Researcher: The target is a salivary secreted peptide from the Noctuidae, a family of moths. Where does our nanobody sit on it?

Modeller: On a loop rich in aromatic and other hydrophobic residues, with an arginine at either end. The structures and outcomes here are all computed, and none has been tested by experiment.

Researcher: The target sequence is MRTSSIAILLCLIGAACSQSHDLVIGQAQYGDVIVYKADEVRYGFPFIVRQSILEYPEQGQKNYAYIKAIYIKDNDRDGTGGYPSISAGGVGQRFVKIKLKSQRGSGLNFTVTIYGRYV

The starting nanobody is QVQLQESGGGLVQAGDSLRLSCAASGRSFRIYMGGWFRQAPGKEREFVAASDDETYYADSVKGRFTISRNNAKNTVYLQMNSLKPEDTAVYYCVAGVVPRGWKPGDKPPSLYWGQGTQVTVSS

Co-folded model of the target and the binder:
Amino acid sequence: MRTSSIAILLCLIGAACSQSHDLVIGQAQYGDVIVYKADEVRYGFPFIVRQSILEYPEQGQKNYAYIKAIYIKDNDRDGTGGYPSISAGGVGQRFVKIKLKSQRGSGLNFTVTIYGRYV
Amino acid sequence: QVQLQESGGGLVQAGDSLRLSCAASGRSFRIYMGGWFRQAPGKEREFVAASDDETYYADSVKGRFTISRNNAKNTVYLQMNSLKPEDTAVYYCVAGVVPRGWKPGDKPPSLYWGQGTQVTVSS
Repeated sequence: MRTSSIAILLCLIGAACSQSHDLVIGQAQYGDVIVYKADEVRYGFPFIVRQSILEYPEQGQKNYAYIKAIYIKDNDRDGTGGYPSISAGGVGQRFVKIKLKSQRGSGLNFTVTIYGRYV
Repeated sequence: QVQLQESGGGLVQAGDSLRLSCAASGRSFRIYMGGWFRQAPGKEREFVAASDDETYYADSVKGRFTISRNNAKNTVYLQMNSLKPEDTAVYYCVAGVVPRGWKPGDKPPSLYWGQGTQVTVSS
């Protein structure tokens, strides 16, 4: 099709589209490197809202790179996707705290990729 | 194929304790995540507690109820302390069940419900 990330464009059709469950901040450019990549999977359970907190750098580690882009892809494309948010730090900072929250009864299935640049 | 058997219900006085058990049948399966719901007469089924690598509790039971598991016995427990008449209900076990050898990334757990066990707390 016209765009290789077509699931993202389907979000233009309605509020329940799976594209509303991704979070893209900033733009990775030539010279930027992946400084963090993780899959976060929590299976659903009746009534339960799943929540995960992801931190970069991890506790007790130092980071000398500035964050240039954060790509949080929700791999659940069937309307059961969750809600990613940035609770602290982010692009332009040397740290970020990411909160992933599920719909009630659903799980989490995200791929988080962070690009940074050392100075 | 997989069945959940609840036990441990009964009639008790307010302030008493009970321990509910929920065992999954079948040697080729294990409980990945287990939980308890309850339903009082005339009310909707409500969440009580659940456990995987974390524990979850309804506000109405926090501090009084404790969920635990024995993986070797394929059993989930609900320790209910300081029982109140408001805790009177049929308690249902629910479990996500996986084949032994299952790994994260494989087919998602299948959910099974027990048939329920009555808990009655008299004042």

Numbering is sequential along each chain, with no antibody scheme. What touches what?

Modeller: The site runs from target R42, on a strand, through the loop to R50. Binder Y32, W102, P108 and P109 gather around target Y43. Binder M33, A50, V94 and L111 meet target F45, while framework residues F37, F47 and W113 help cover target P46, F47 and I48. Acidic CDR2 residues form salt bridges with the arginines. Each variant is compared with the parent, the best design up to that point.

Researcher: What would you expect from P to L at position 104, in CDR3?

Modeller: Probably no real change in binding. The proline only grazes target Y43. Leucine rests against target V41 and Y43, and binder D106 gains a backbone hydrogen bond to Y43, but these additions bring no clear benefit. The parent keeps proline.

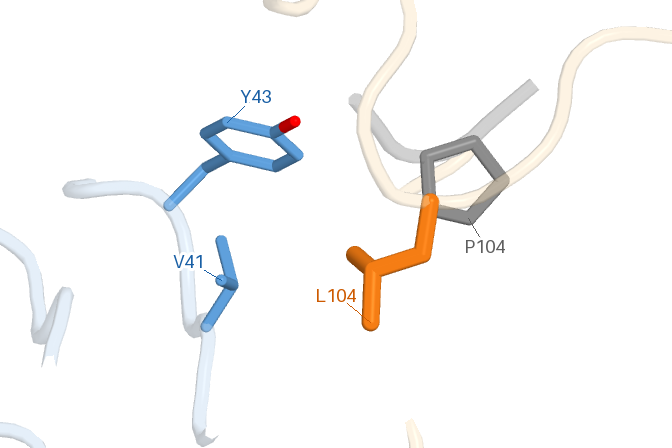
P to L at position 104 beside target V41 and Y43, with the old side chain gray, the new one orange and the target's residues blue. Here and below, any dashes link polar atoms that lie close in one sampled model; the description keeps to bonds found in a majority of the models.

Researcher: What is the expected effect of G to L at position 96, also in CDR3?

Modeller: It is expected to enhance binding. Glycine hardly reaches target F45, whereas leucine lies against the ring. Burying that hydrophobic surface seems to outweigh the loss of hydrogen bonds from binder Y56 to target R42 and R50, and from binder G105 to target Y43. This variant becomes the parent.

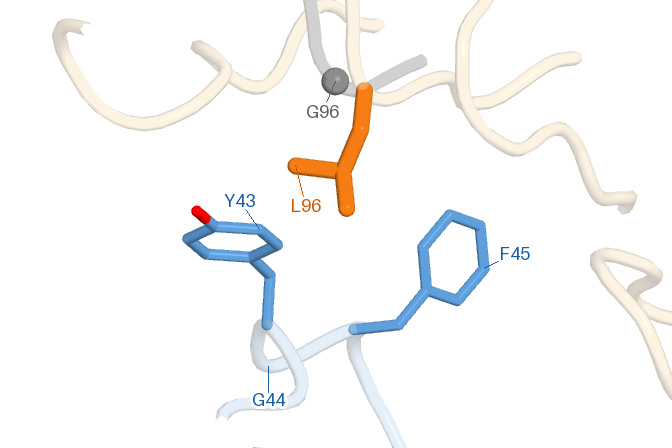
G to L at position 96, with target Y43, G44 and F45.

Researcher: What's the verdict on L to W at position 111, in CDR3?

Modeller: Unfavorable, with much weaker predicted binding. Tryptophan touches target F45 and P46 just as leucine does, and binder F37 now reaches F45. However, binder A50 loses target I48, and binder P108 loses target Y43. The large indole may shift the loop out of its fit. Leucine stays.

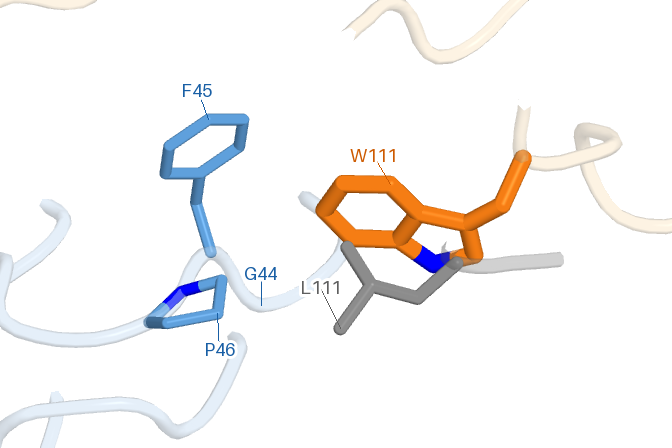
L to W at position 111, with target G44, F45 and P46.

Researcher: Up, down or flat for L to Q at position 96?

Modeller: Down, in the prediction. Glutamine still meets target F45 and adds a hydrogen bond to the backbone of target G44. Binder G105 and D106 also gain backbone hydrogen bonds to target Y43, but binder M33 trades target R50 for I48, and binder W113 leaves target P46. A polar amide probably suits the ring less well than leucine, which we keep.

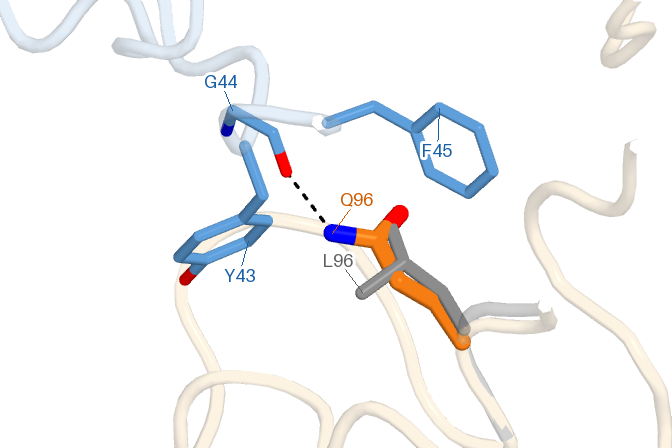
L to Q at position 96, with target Y43, G44 and F45.

Researcher: What would G to W at position 35, in CDR1, do?

Modeller: Probably weaken binding a great deal. The glycine lies just within reach of target F45. With tryptophan, the complex has no reliable predicted arrangement, so I can't describe new contacts. There may simply be no room for it, and glycine remains.

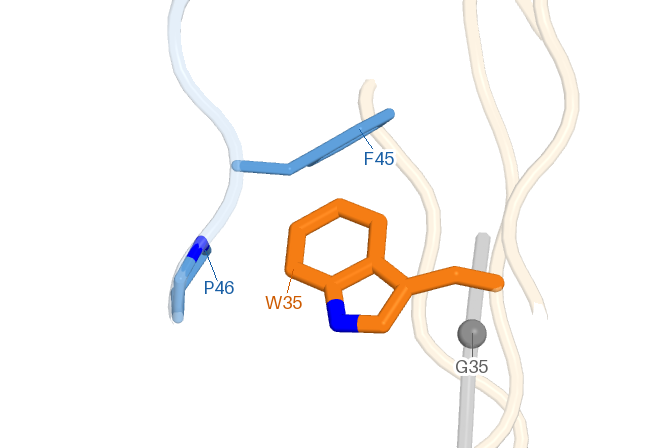
G to W at position 35, with target F45 and P46.

Researcher: And the expected effect of M to A at position 33, in CDR1?

Modeller: It should diminish binding. Methionine lies against both target F45 and R50, while alanine reaches only F45. A long, flexible side chain can cover an aromatic ring and the hydrocarbon stem of an arginine together, which likely explains its value. We retain methionine.

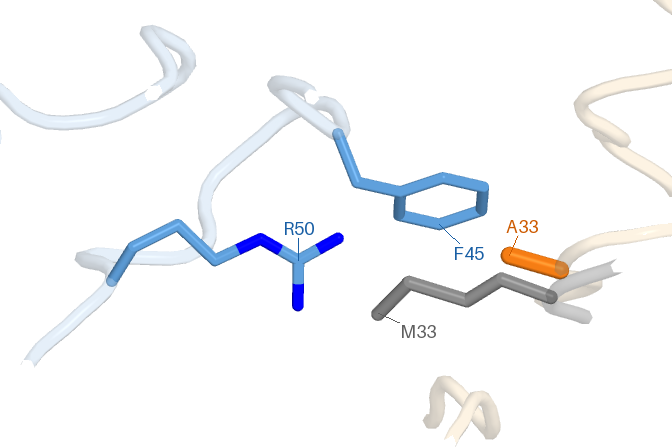
M to A at position 33, with target F45 and R50.

Researcher: Your verdict on L to F at position 96?

Modeller: Unfavorable, as predicted binding weakens. Phenylalanine extends beyond target F45 to Y43 and G44, and binder G105 regains its hydrogen bond to Y43. Meanwhile binder A50 and P108 lose target I48 and Y43, respectively. The wider ring may gain its contacts by displacing the loop, so the parent stands.

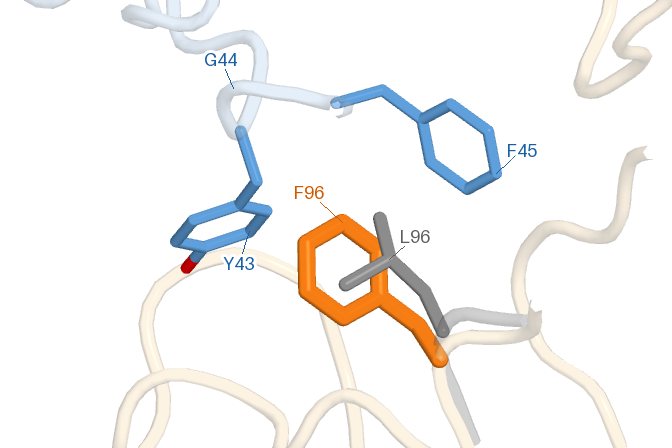
L to F at position 96, with target Y43, G44 and F45.

Researcher: Which way does A to L at position 50, in CDR2, move binding?

Modeller: Down, as modelled. Alanine touches target F45 and I48, while leucine touches F45 and R50. Binder F37 and F47 gain target F45 and binder L96 gains target Y43, but binder F47 leaves target F47, binder Y56 leaves target I48, and binder M33 leaves target R50. The extra bulk appears to reseat the loop, so we keep alanine.

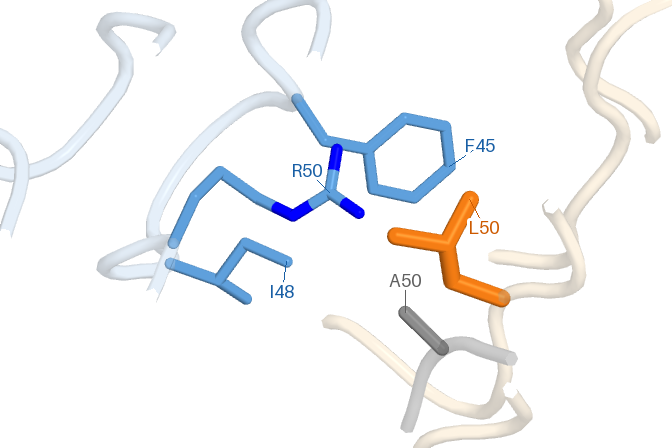
A to L at position 50, with target F45, I48 and R50.

Researcher: What do you expect of G to V at position 34, in CDR1?

Modeller: Probably weaker binding. Valine, like glycine, only skims target F45. Elsewhere, binder A50, L111 and W113 lose target I48, F45 and P46, respectively. The swap may disturb the binder's own structure beneath the site, and it isn't kept.

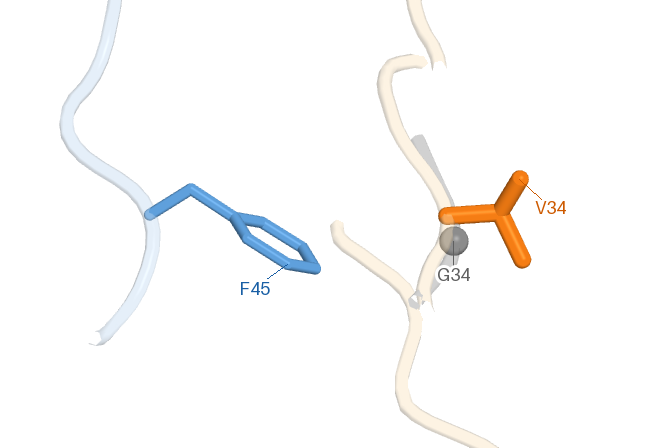
G to V at position 34, with target F45.

Researcher: What effect is expected from P to M at position 109, in CDR3?

Modeller: It is expected to reduce binding. Either residue contacts target Y43, but with methionine the neighboring binder P108 no longer does. Proline's rigid ring may help shape CDR3 around the tyrosine. It stays in place.

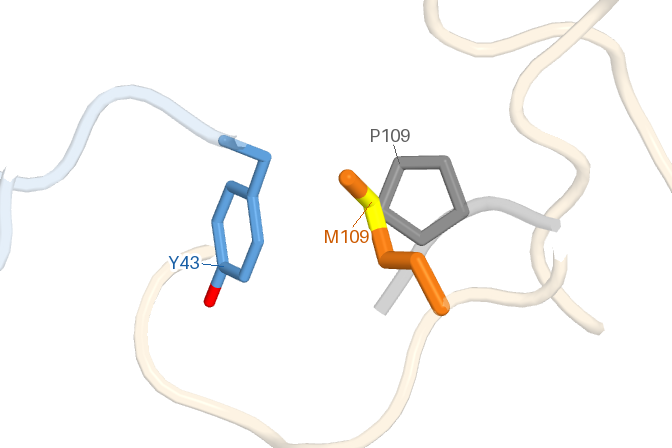
P to M at position 109, with target Y43.

Researcher: What's the verdict on Y to W at position 56, in CDR2?

Modeller: Favorable, with stronger predicted binding. Both rings rest on target I48, and the tyrosine has already lost its hydrogen bonds to the arginines in this parent. The broader indole may cover I48 better, although the contacts alone don't establish that. The gain comes despite binder D52 losing its salt bridge to target R42. This is the new parent, carrying L96 and W56.

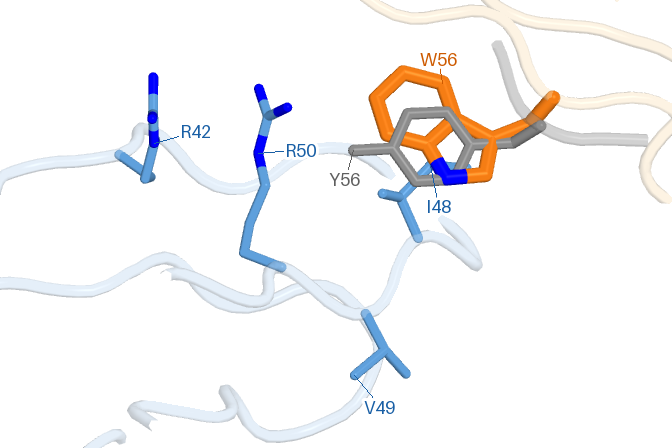
Y to W at position 56, with target R42, I48, V49 and R50.

Researcher: Up, down or flat for L to D at position 96?

Modeller: The prediction is down. Aspartate still touches target F45. Binder M33 gains target I48 and binder G105 hydrogen-bonds to target Y43, while binder W113 loses target P46. Shielding a carboxylate from water beside a nonpolar ring is likely costly, and leucine is retained.

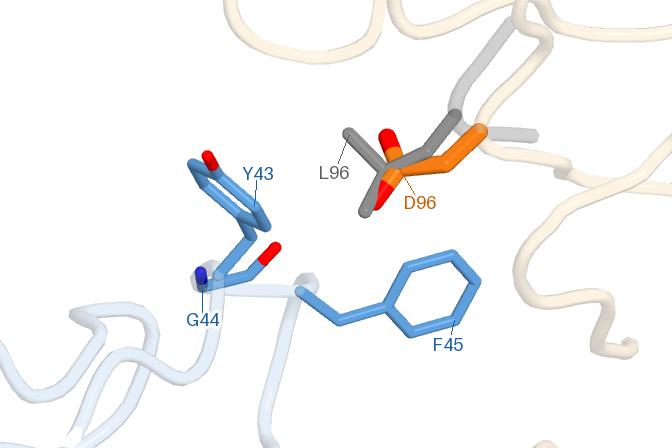
L to D at position 96, with target Y43, G44 and F45.

Researcher: What might G to P at position 35 do?

Modeller: Probably weaken binding sharply. As with tryptophan, no trustworthy complex emerges, so nothing can be said about what replaces glycine's faint contact with target F45. Proline restricts the backbone and removes its hydrogen bond donor. Both results suggest that this spot needs glycine's small size or flexibility, and we leave it alone.

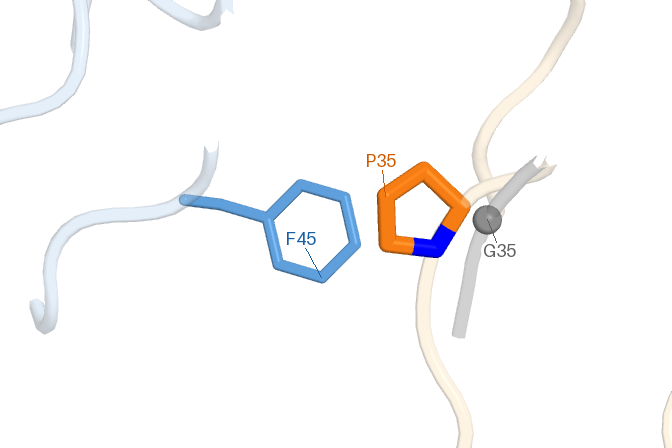
G to P at position 35 near target F45, with the variant overlaid on the parent's pose.

Researcher: What is the expected effect of L to I at position 96?

Modeller: It is expected to diminish binding greatly. Isoleucine keeps the contact with target F45, but binder M33 loses target R50 and binder P108 loses target Y43. It matches leucine in size and is similarly hydrophobic, so its branch next to the backbone is the likely difficulty. The parent is unchanged.

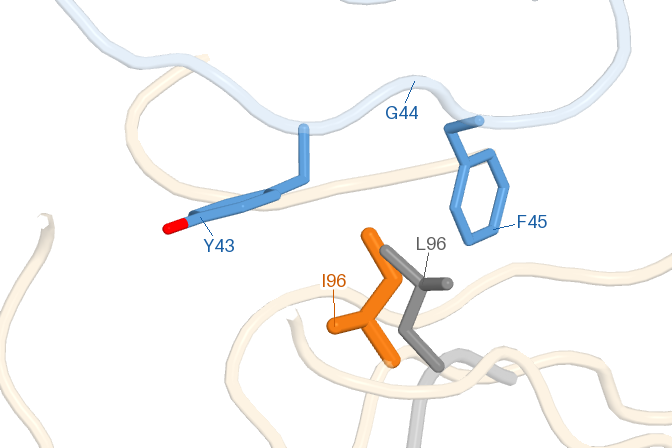
L to I at position 96, with target Y43, G44 and F45.

Researcher: And the verdict on L to V at position 96?

Modeller: Strongly unfavorable for predicted binding. Valine also meets target F45, yet binder M33 trades target R50 for I48, and binder P108 and W113 lose target Y43 and P46, respectively. Valine shares isoleucine's early branch, and both fall further than the polar or aromatic swaps here. That suggests shape matters at least as much as hydrophobicity. Leucine stays.

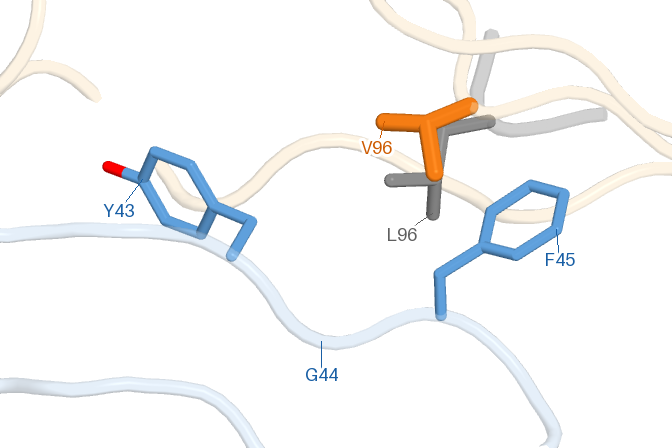
L to V at position 96, with target Y43, G44 and F45.

Researcher: Which direction for L to Y at position 111?

Modeller: Down, by the prediction. Leucine spans target F45 and P46, but tyrosine holds only P46, and binder P108 comes away from target Y43. Taken with tryptophan, this suggests that the space suits a compact aliphatic side chain better than a large ring. We stay with leucine.

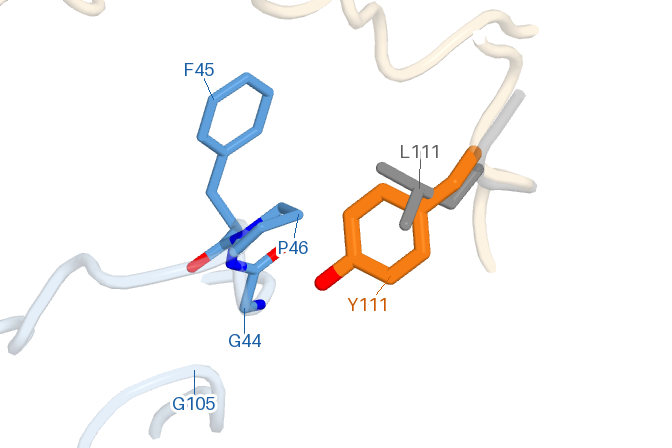
L to Y at position 111, with target G44, F45, P46 and G105.

Researcher: What would you expect from P to G at position 108, in CDR3?

Modeller: Probably nothing much for binding. Proline sits against target Y43 and glycine scarcely touches it, so that contact seems dispensable. Its loss in other variants may therefore signal a shifted loop without causing their decline. With no gain, the parent keeps proline.

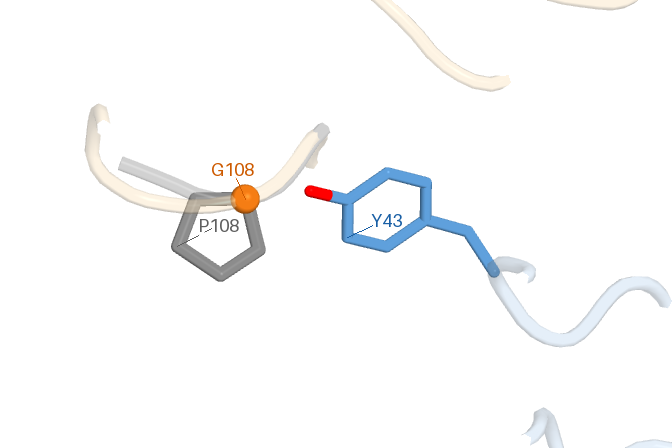
P to G at position 108, with target Y43.

Researcher: Which design comes out best overall?

Modeller: The one combining G to L at position 96 with Y to W at position 56. It is predicted to bind far better than the start, with moderate confidence in the modelled interface.

Its sequence is QVQLQESGGGLVQAGDSLRLSCAASGRSFRIYMGGWFRQAPGKEREFVAASDDETWYADSVKGRFTISRNNAKNTVYLQMNSLKPEDTAVYYCVALVVPRGWKPGDKPPSLYWGQGTQVTVSS

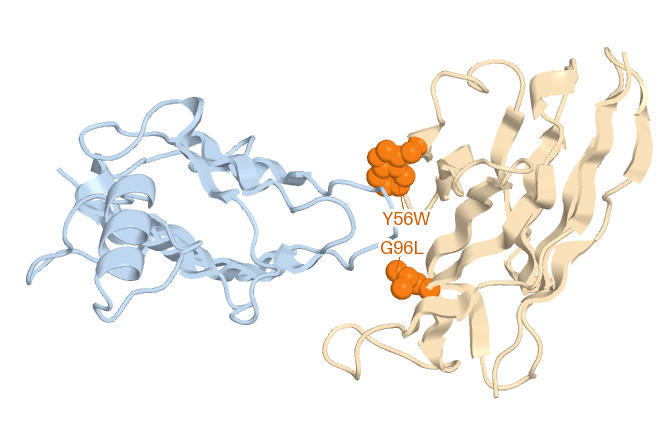
The whole final complex, with the target pale blue, the binder pale orange and the side chains that differ from the start as orange spheres.

Researcher: So what does this target want from a binder?

Modeller: The predictions favor a close hydrophobic fit around target F45 and its neighbors. On the binder, that means leucine at 96 against F45, leucine at 111 across F45 and P46, and a long methionine at 33 reaching F45 and R50. Target I48 suits a broad tryptophan at binder position 56, beside a small alanine at 50. Near target Y43, binder proline 109 is preferred, while 104 and 108 tolerate the swaps tried.

Binder Y32, F37, F47, V94, W102 and W113 also line the interface, and D52 keeps a salt bridge to target R50, but their importance is untested here.

The predictions argue against replacing binder glycines 34 and 35, adding bulk at 50, or putting large rings at 111. At 96 they disfavor polar, charged and aromatic side chains, and especially those branched next to the backbone. Extra contacts or hydrogen bonds are no guarantee of a gain, and the favored swaps appear to be those that fill space against the loop while preserving the hydrophobic packing around them.